# Mutating a nanobody against toxin RelG

Target, toxin RelG: MSYRVEFSSAAKKQLKKMDRFDASLILSWIEKNLEGRVDPRAFGKGLTANRTGEWRYRVGSYRVLAVIEDDRLVVEVFKVGHRSTVYN

Starting nanobody, numbered sequentially: EVQLVESGGGLVQPGGSLRLSCAASGFTLRLNYMSWVRQAPGKGLEWVATIDPDSTDKDYVDSVKGRFTISRDNAKKSLYLQMNSLRAEDTAVYYCAKLDGNGPYSGSRGQGTLVTVSS

Folding the sequences together gives this model.
Amino acid sequence: MSYRVEFSSAAKKQLKKMDRFDASLILSWIEKNLEGRVDPRAFGKGLTANRTGEWRYRVGSYRVLAVIEDDRLVVEVFKVGHRSTVYN
Amino acid sequence: EVQLVESGGGLVQPGGSLRLSCAASGFTLRLNYMSWVRQAPGKGLEWVATIDPDSTDKDYVDSVKGRFTISRDNAKKSLYLQMNSLRAEDTAVYYCAKLDGNGPYSGSRGQGTLVTVSS
């Protein structure tokens, strides 16, 4: 069973505000490493004590925050931003 | 493997219209910024238009604004360029391009489709 990546409205807005080549780089990484994959936890690190919570991925200077919804086989990206500001 | 195949080019008179198509495979179109670029005879590549993954943001080089429209159909894995009010200076080979984040011309392109605008 493979996961599909989806984006929250907030994450879409964040991607549209950044330099489009940086957004393209992030999207290329997501396509290569998350879309259609069977293990979305093979990369990145969990952000909460339980493993059903938020997950963080590193793409250069940027961070991609997601919720992995195993019952729907969806990785929902809910925040994207530079490593210096994304956790604010 | 990324494959992009352009079609719809041809010979057209000034003021005419053409619709270019690009069939995309080997990658997930809905996750990608896509562009049209062109190369006139004896010239370098020129960026023409860019469209974001969900078609809510489109951008064009000034010389084609109001005449060209970029669009996409993610379900059909296709990208389009509607070209109206064509001029002789639009004569070029047109390429469909996938952006990779390393610049406007660094991503994959197809073989192109020739558009000739001549009386």
């Amino acid at each position: 069973m493979s996961y599909r990546v989806e984006f929250s409205s907030a994450a879409k807005k964040q991607l549209k505000k950044m330099d489009r080549f940086d957004a393209s780089l992030i999207l290329s990484w997501i396509e290569k490493n998350l879309e259609g994959r069977v293990d979305p936890r093979a990369f990145g690190k969990g952000l909460t004590a339980n493993r059903t919570g938020e997950w963080r991925y590193r793409v250069g200077s940027y961070r991609v925050l997601a919720v992995i919804e195993d019952d729907r086989l969806v990785v929902e990206v809910f925040k994207v931003g530079h490593r210096s500001t994304v956790y604010n | 493997e990324v494959q992009l195949v352009e079609s719809g080019g041809g010979l057209v008179q000034p003021g005419g219209s053409l619709r270019l198509s690009c069939a995309a495979s080997g990658f997930t179109l809905r996750l990608n910024y896509m562009s049209w670029v062109r190369q006139a005879p004896g010239k370098g590549l020129e960026w023409v238009a860019t469209i974001d993954p969900d078609s809510t943001d489109k951008d064009y080089v000034d010389s084609v604004k109001g005449r060209f429209t970029i669009s996409r159909d993610n379900a059909k894995k296709s990208l389009y360029l509607q070209m109206n009010s064509l001029r002789a200076e639009d004569t070029a080979v047109y390429y469909c391009a996938k952006l990779d984040g390393n610049g406007p011309y660094s991503g994959s392109r197809g073989q192109g489709t020739l558009v000739t605008v001549s009386s």

All structures and binding effects here are computed, and none has been checked by experiment.

## Variant 1: F27L, R30I, D100I

Binder Arg30 forms a salt bridge with target Glu35, hydrogen-bonds to Val5's backbone and lies against Arg4 despite their like charges. Binder Phe27 grazes target Glu31, and Asp100 grazes target Leu25 and Ser28. How do three aliphatic replacements fare?

Prediction: Binding is much weaker than for the starting design, our reference. No reliable pose emerges, possibly because isoleucine cannot make arginine's polar contacts.

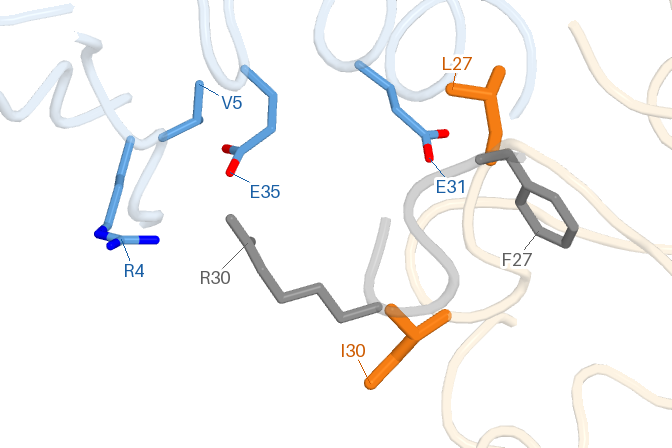
R30I and F27L (old side chains gray, new orange) near target Arg4, Val5, Glu31 and Glu35 (blue). Throughout, dashed lines are the polar contacts of just the one model drawn; the description keeps to bonds found in a majority of the models.

## Variant 2: F27I, L31I, D100T

Binder Leu31 rests against target Phe7, Glu31 and Glu35, while binder Phe27 and Asp100 are peripheral. What happens when all three become beta-branched?

Prediction: Modeled binding weakens, and the pose is uncertain. Isoleucine's shape may fit position 31 poorly, though the other mutations could contribute.

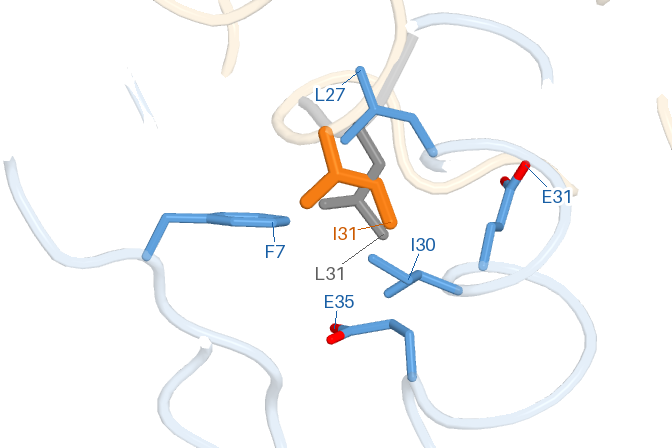
L31I near target Phe7, Glu31 and Glu35.

## Variant 3: T28Y

Binder Thr28 lies against target Glu31 and hydrogen-bonds to it through the backbone. What does tyrosine do here?

Prediction: The variant is expected to bind more weakly and cannot be placed reliably. Tyrosine may be too long for this spot.

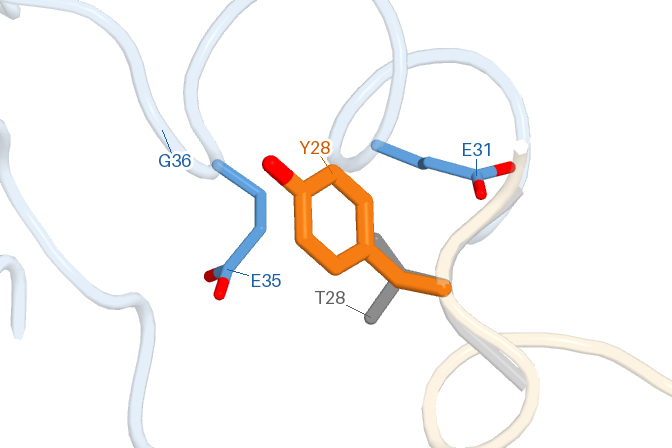
T28Y near target Glu31, Glu35 and Gly36.

## Variant 4: L31P

How does proline compare with binder Leu31, which touches target Phe7, Glu31 and Glu35?

Prediction: Computed binding is far weaker, with no dependable pose. Proline probably removes hydrophobic packing and constrains the CDR1 backbone.

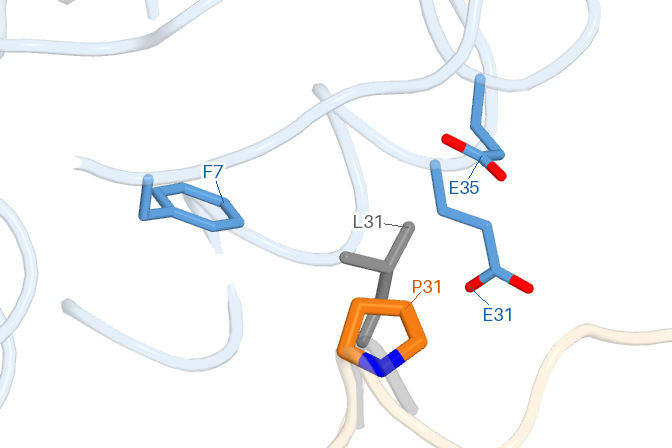
L31P overlaid on the reference pose, near target Phe7, Glu31 and Glu35.

## Variant 5: F27T, N32D, K98N

Binder Asn32 hydrogen-bonds to target Glu31. Binder Phe27 and Lys98 brush that glutamate, with Lys98 also near target Ser28. What follows from making this region more negative?

Prediction: Much weaker binding is expected, and placement is uncertain. Asp32 may repel target Glu31, especially without the nearby lysine.

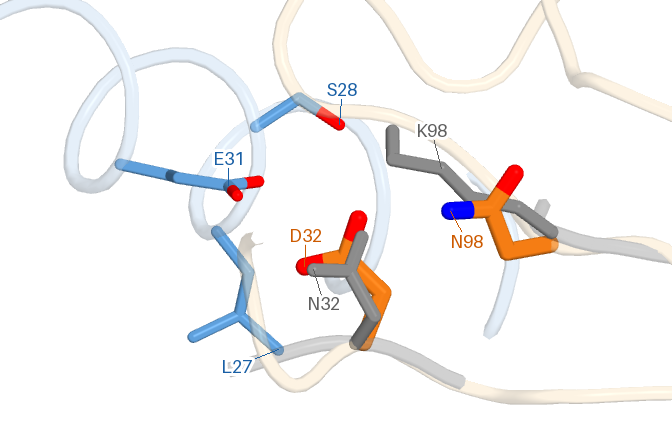
N32D and K98N overlaid on the reference pose, near target Ser28 and Glu31.

## Variant 6: Y33F, D52H, G103K

Binder Tyr33 covers target Arg20, Ala23, Ser24 and Leu27. Binder Asp52 and Gly103 skim target Lys16 and Phe21, respectively. What comes of removing a hydroxyl and an acid while adding lysine?

Prediction: The combination weakens predicted binding. Without a trustworthy pose, contacts cannot identify the cause.

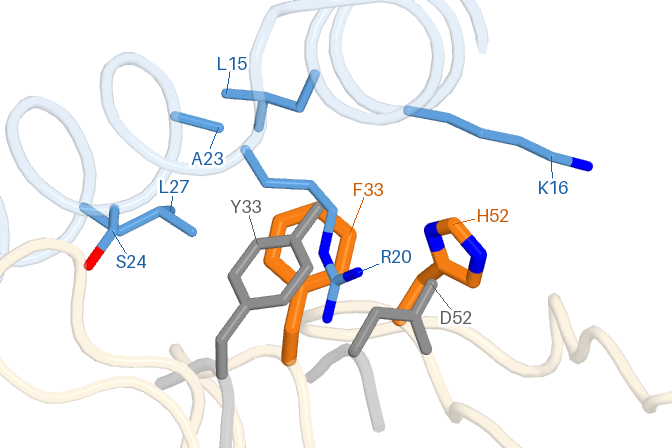
Y33F and D52H near target Lys16, Arg20, Ala23 and Ser24.

## Variant 7: T28H

How does histidine serve in place of binder Thr28, beside target Glu31?

Prediction: Modeled binding is essentially unchanged, so the reference stays. His28 keeps the backbone bond, adds a hydrogen bond to target Glu31 and reaches Glu35. The cost of shedding water may cancel these gains.

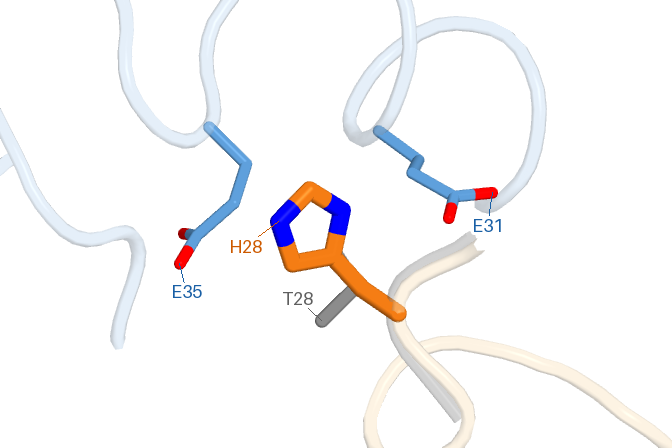
T28H near target Glu31 and Glu35.

## Variant 8: R30L, L99F, G103N

Binder Arg30 engages target Arg4, Val5 and Glu35. In CDR3, Leu99 leans on target Phe21, which Gly103 just reaches. What if arginine becomes leucine and both CDR3 residues grow?

Prediction: Binding comes out far weaker in the model, and the pose is unresolved. Losing arginine's polar contacts is again plausible, as is CDR3 crowding.

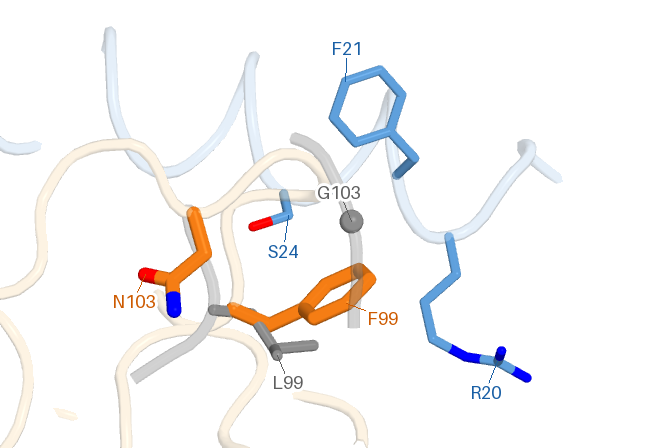
L99F and G103N near target Arg20, Phe21 and Ser24.

## Variant 9: D54I

Binder Asp54, in CDR2, forms a salt bridge with target Lys16. What does a hydrophobic replacement do?

Prediction: Computed binding is stronger, and this variant becomes the reference. Ile54 nestles against target Phe7 and Lys12, while binder Asp57 takes over the salt bridge. Binder Asn102 replaces Pro104 against target Phe21. Binder Tyr33 loses target Leu27, and Thr56 its hydrogen bond to target Lys16. The likely gain is burying nonpolar surface while retaining a charge pair.

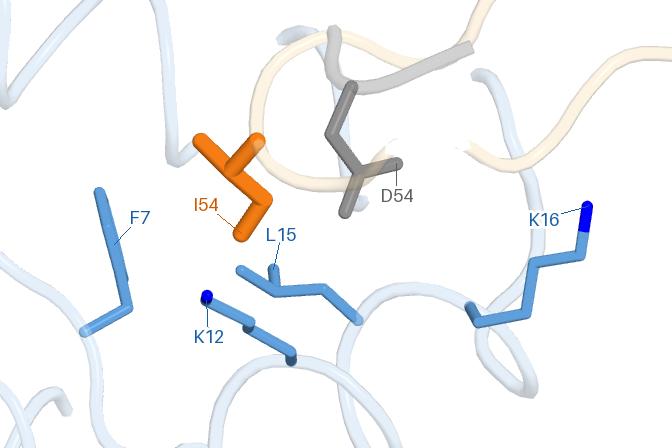
D54I near target Phe7, Lys12, Leu15 and Lys16.

## Variant 10: T28I, Y33F, S55T

Binder Thr28 contacts target Glu31, binder Tyr33 now rests on target Arg20, and binder Ser55 has no steady partner. How do less polar residues compare?

Prediction: They weaken modeled binding. On the target, Ile28 adds Glu35, Phe33 adds Ala23, Ser24 and Leu27, and Thr55 meets Lys16. However, binder Leu31 leaves target Phe7 and binder Asn102 leaves target Phe21, losses that may outweigh the additions.

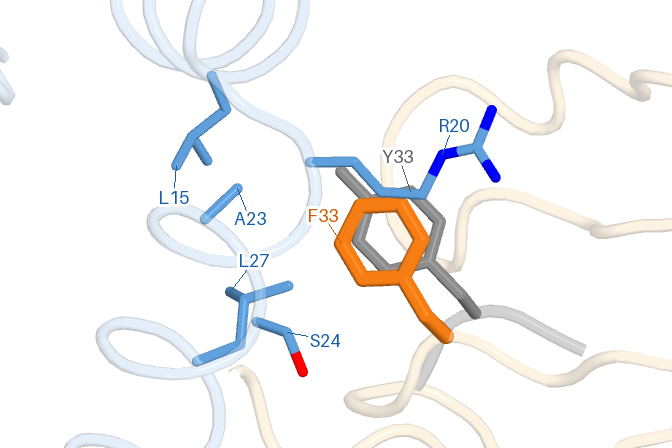
Y33F near target Arg20, Ala23, Ser24 and Leu27.

## Variant 11: D52Y, I54S, N102F

Binder Ile54 sits against target Phe7 and Lys12, Asp52 grazes target Arg20, and Asn102 touches target Phe21. What do a serine and two aromatic rings bring?

Prediction: Expected binding is much weaker, with no convincing pose. Serine presumably gives up isoleucine's packing, although the rings may also interfere.

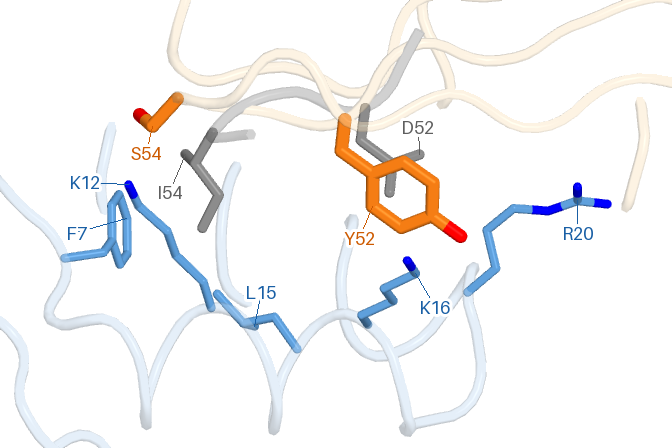
I54S and D52Y near target Phe7, Lys12 and Arg20.

## Variant 12: D52Q, G101W, N102W

Binder Gly101 skims target Phe21 and Ser24, Asn102 touches target Phe21, and Asp52 borders target Arg20. How do paired tryptophans and a glutamine fare?

Prediction: The model gives far weaker binding. Trp101 meets target Ser24 and Leu25, but binder Gln52 and Trp102 find no lasting partner. Adjacent tryptophans may be too bulky for this helix face.

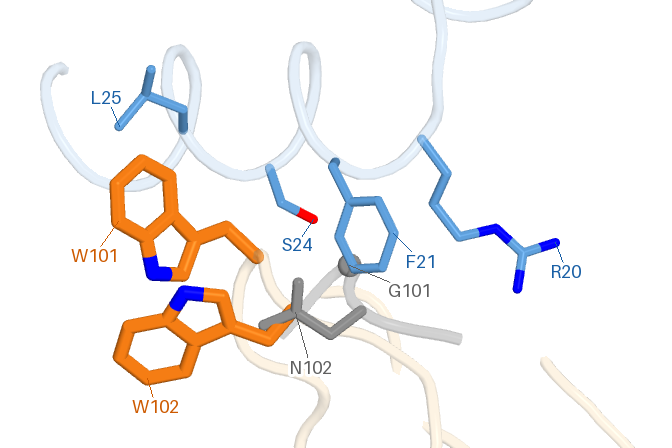
G101W and N102W near target Phe21, Ser24 and Leu25.

## Variant 13: R30S, Y33F, G101P

Binder Arg30 bonds to target Val5 and Glu35, Tyr33 leans on target Arg20, and Gly101 skims target Phe21 and Ser24. What results from replacing all three?

Prediction: Computed binding weakens sharply. Phe33 covers target Arg20, Ala23 and Ser24, and Pro101 reaches target Leu25, but binder Ser30 holds no steady contact. Losing arginine's reach and charge is the likeliest cause.

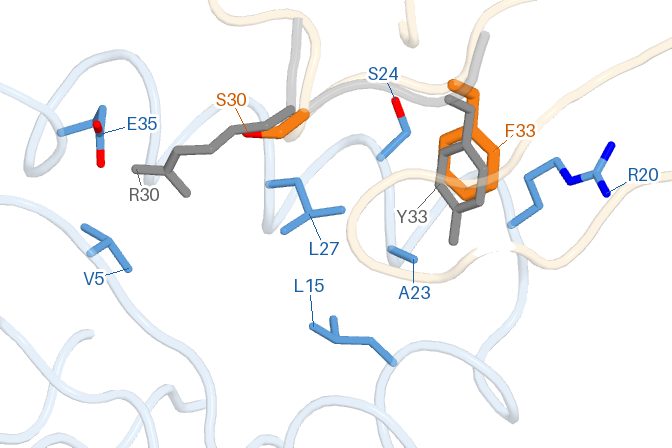
Y33F and R30S near target Val5, Arg20, Ser24 and Glu35.

## Variant 14: N32K, T50Y, D57A

Binder Asn32 hydrogen-bonds to target Glu31, Thr50 grazes target Arg20, and Asp57 pairs with target Lys16. What is the effect of adding a base and a ring while removing an acid?

Prediction: Weaker binding is expected. Lys32 forms a salt bridge with target Glu31 and a hydrogen bond with Ser28, and binder Tyr50 lies against target Arg20. Ala57 scarcely reaches target Lys16, suggesting that the new contacts do not repay the lost charge pair.

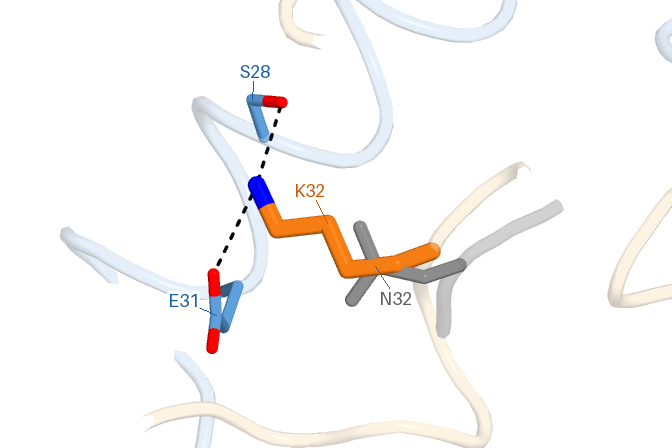
N32K near target Ser28 and Glu31.

## Variant 15: T28I, S55T, G101P

Binder Thr28 contacts target Glu31, binder Ser55 lacks a stable partner, and Gly101 brushes target Phe21 and Ser24. How do these previously tried mutations behave together?

Prediction: They strengthen modeled binding and join D54I in the reference. Ile28 keeps the backbone bond and adds target Glu35, Thr55 meets target Lys12, and Pro101 rests on target Ser24 and Leu25. Binder Ile54 gains target Leu15, though some packing elsewhere is lost. Extra nonpolar contact and a stiffer CDR3 may help, but no single mutation can be credited.

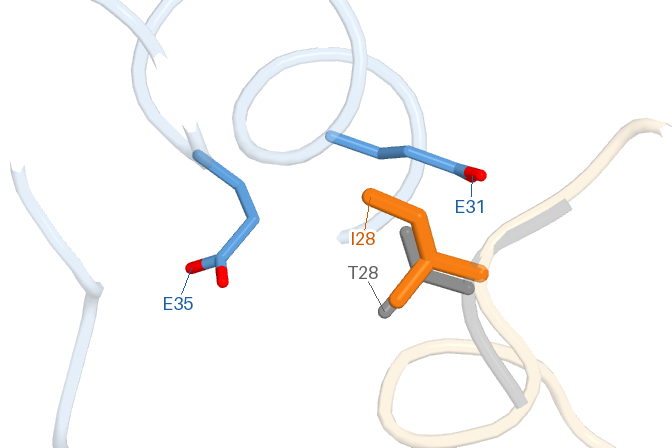
T28I near target Glu31 and Glu35.

## Variant 16: Y33F, D52H, N102Y

Binder Tyr33 now touches target Arg20 and Ser24, binder Asp52 has no steady contact, and Asn102 grazes target Leu25 and Ser28. What do three aromatic replacements do?

Prediction: Computed binding is stronger, and all three enter the reference. Phe33 adds target Ala23, Tyr102 settles on target Leu25, and His52 brushes target Leu15 and Lys16. Broader helix coverage may explain the gain. Y33F and D52H also appear in variant 6, so accompanying mutations seem to matter.

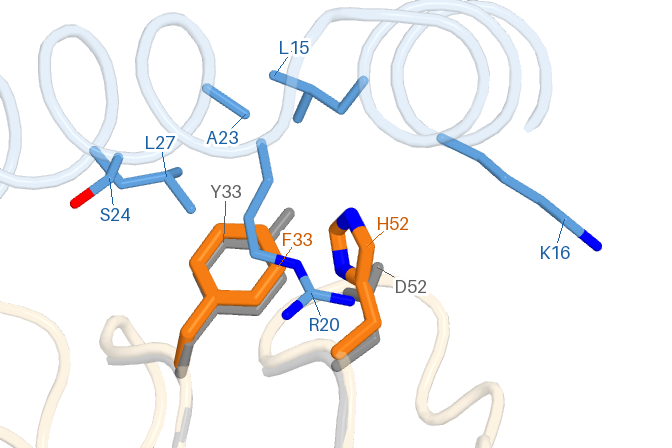
Y33F and D52H near target Leu15, Lys16, Arg20 and Ala23.

## Variant 17: R30N, L31V, L99Y

Binder Arg30 and Leu31 together engage target Arg4, Val5, Phe7, Glu31 and Glu35, while binder Leu99 now touches target Arg20 and Ser24. What if the first two shrink and the third grows?

Prediction: Modeled binding is far weaker, with no reliable pose, and the reference stands. The shorter CDR1 side chains probably fall short of their partners.

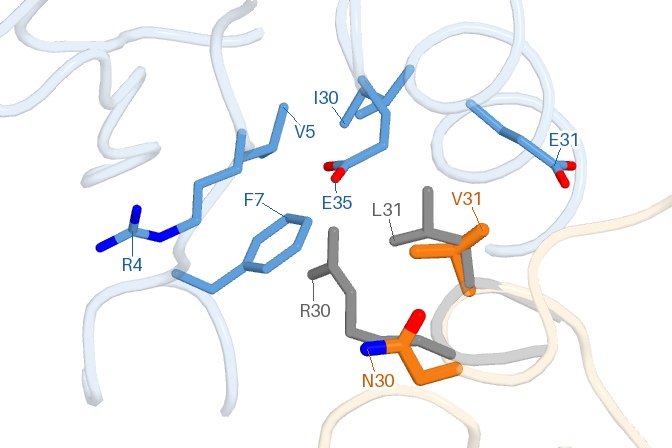
L31V and R30N near target Arg4, Val5, Phe7 and Glu35.

## What RelG wants from a binder

The best design is variant 16, carrying T28I, Y33F, D52H, D54I, S55T, G101P and N102Y. Its predicted binding is far stronger than the starting design's, and its interface is modeled with confidence.

Final sequence: EVQLVESGGGLVQPGGSLRLSCAASGFILRLNFMSWVRQAPGKGLEWVATIHPITTDKDYVDSVKGRFTISRDNAKKSLYLQMNSLRAEDTAVYYCAKLDPYGPYSGSRGQGTLVTVSS

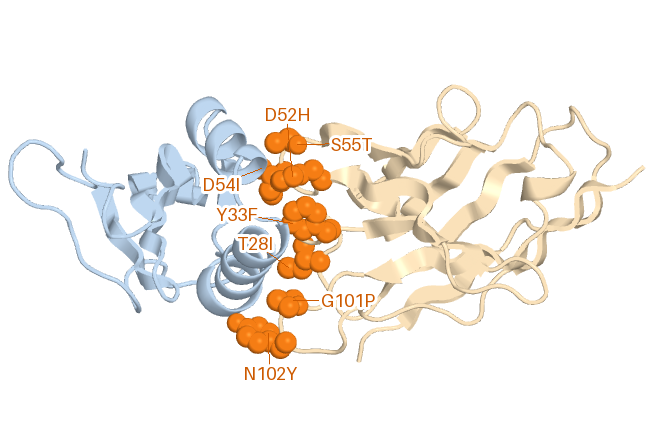
The final complex, with the target pale blue, the binder pale orange and mutated side chains as orange spheres.

In CDR1, the predictions favor Arg30 for bonding to target Val5 and Glu35, Leu31 against target Phe7, and Asn32 as a hydrogen-bond partner for target Glu31. Binder position 28 accommodates threonine, histidine or isoleucine, and an aromatic ring at 33 covers target Arg20.

In CDR2, they favor hydrophobic Ile54 against target Phe7, Lys12, Leu15 and Leu27, with binder Asp57 supplying an acid for target Lys16. In CDR3, Leu99, Pro101 and Tyr102 offer largely nonpolar surface to the target helix from Arg20 to Leu25, though the last two are supported only in combinations.

The predictions argue against Tyr28 or Pro31 in the binder, and against combinations that remove Arg30, Ile54 or Asp57, put an acid at 32, or place tryptophans at both 101 and 102.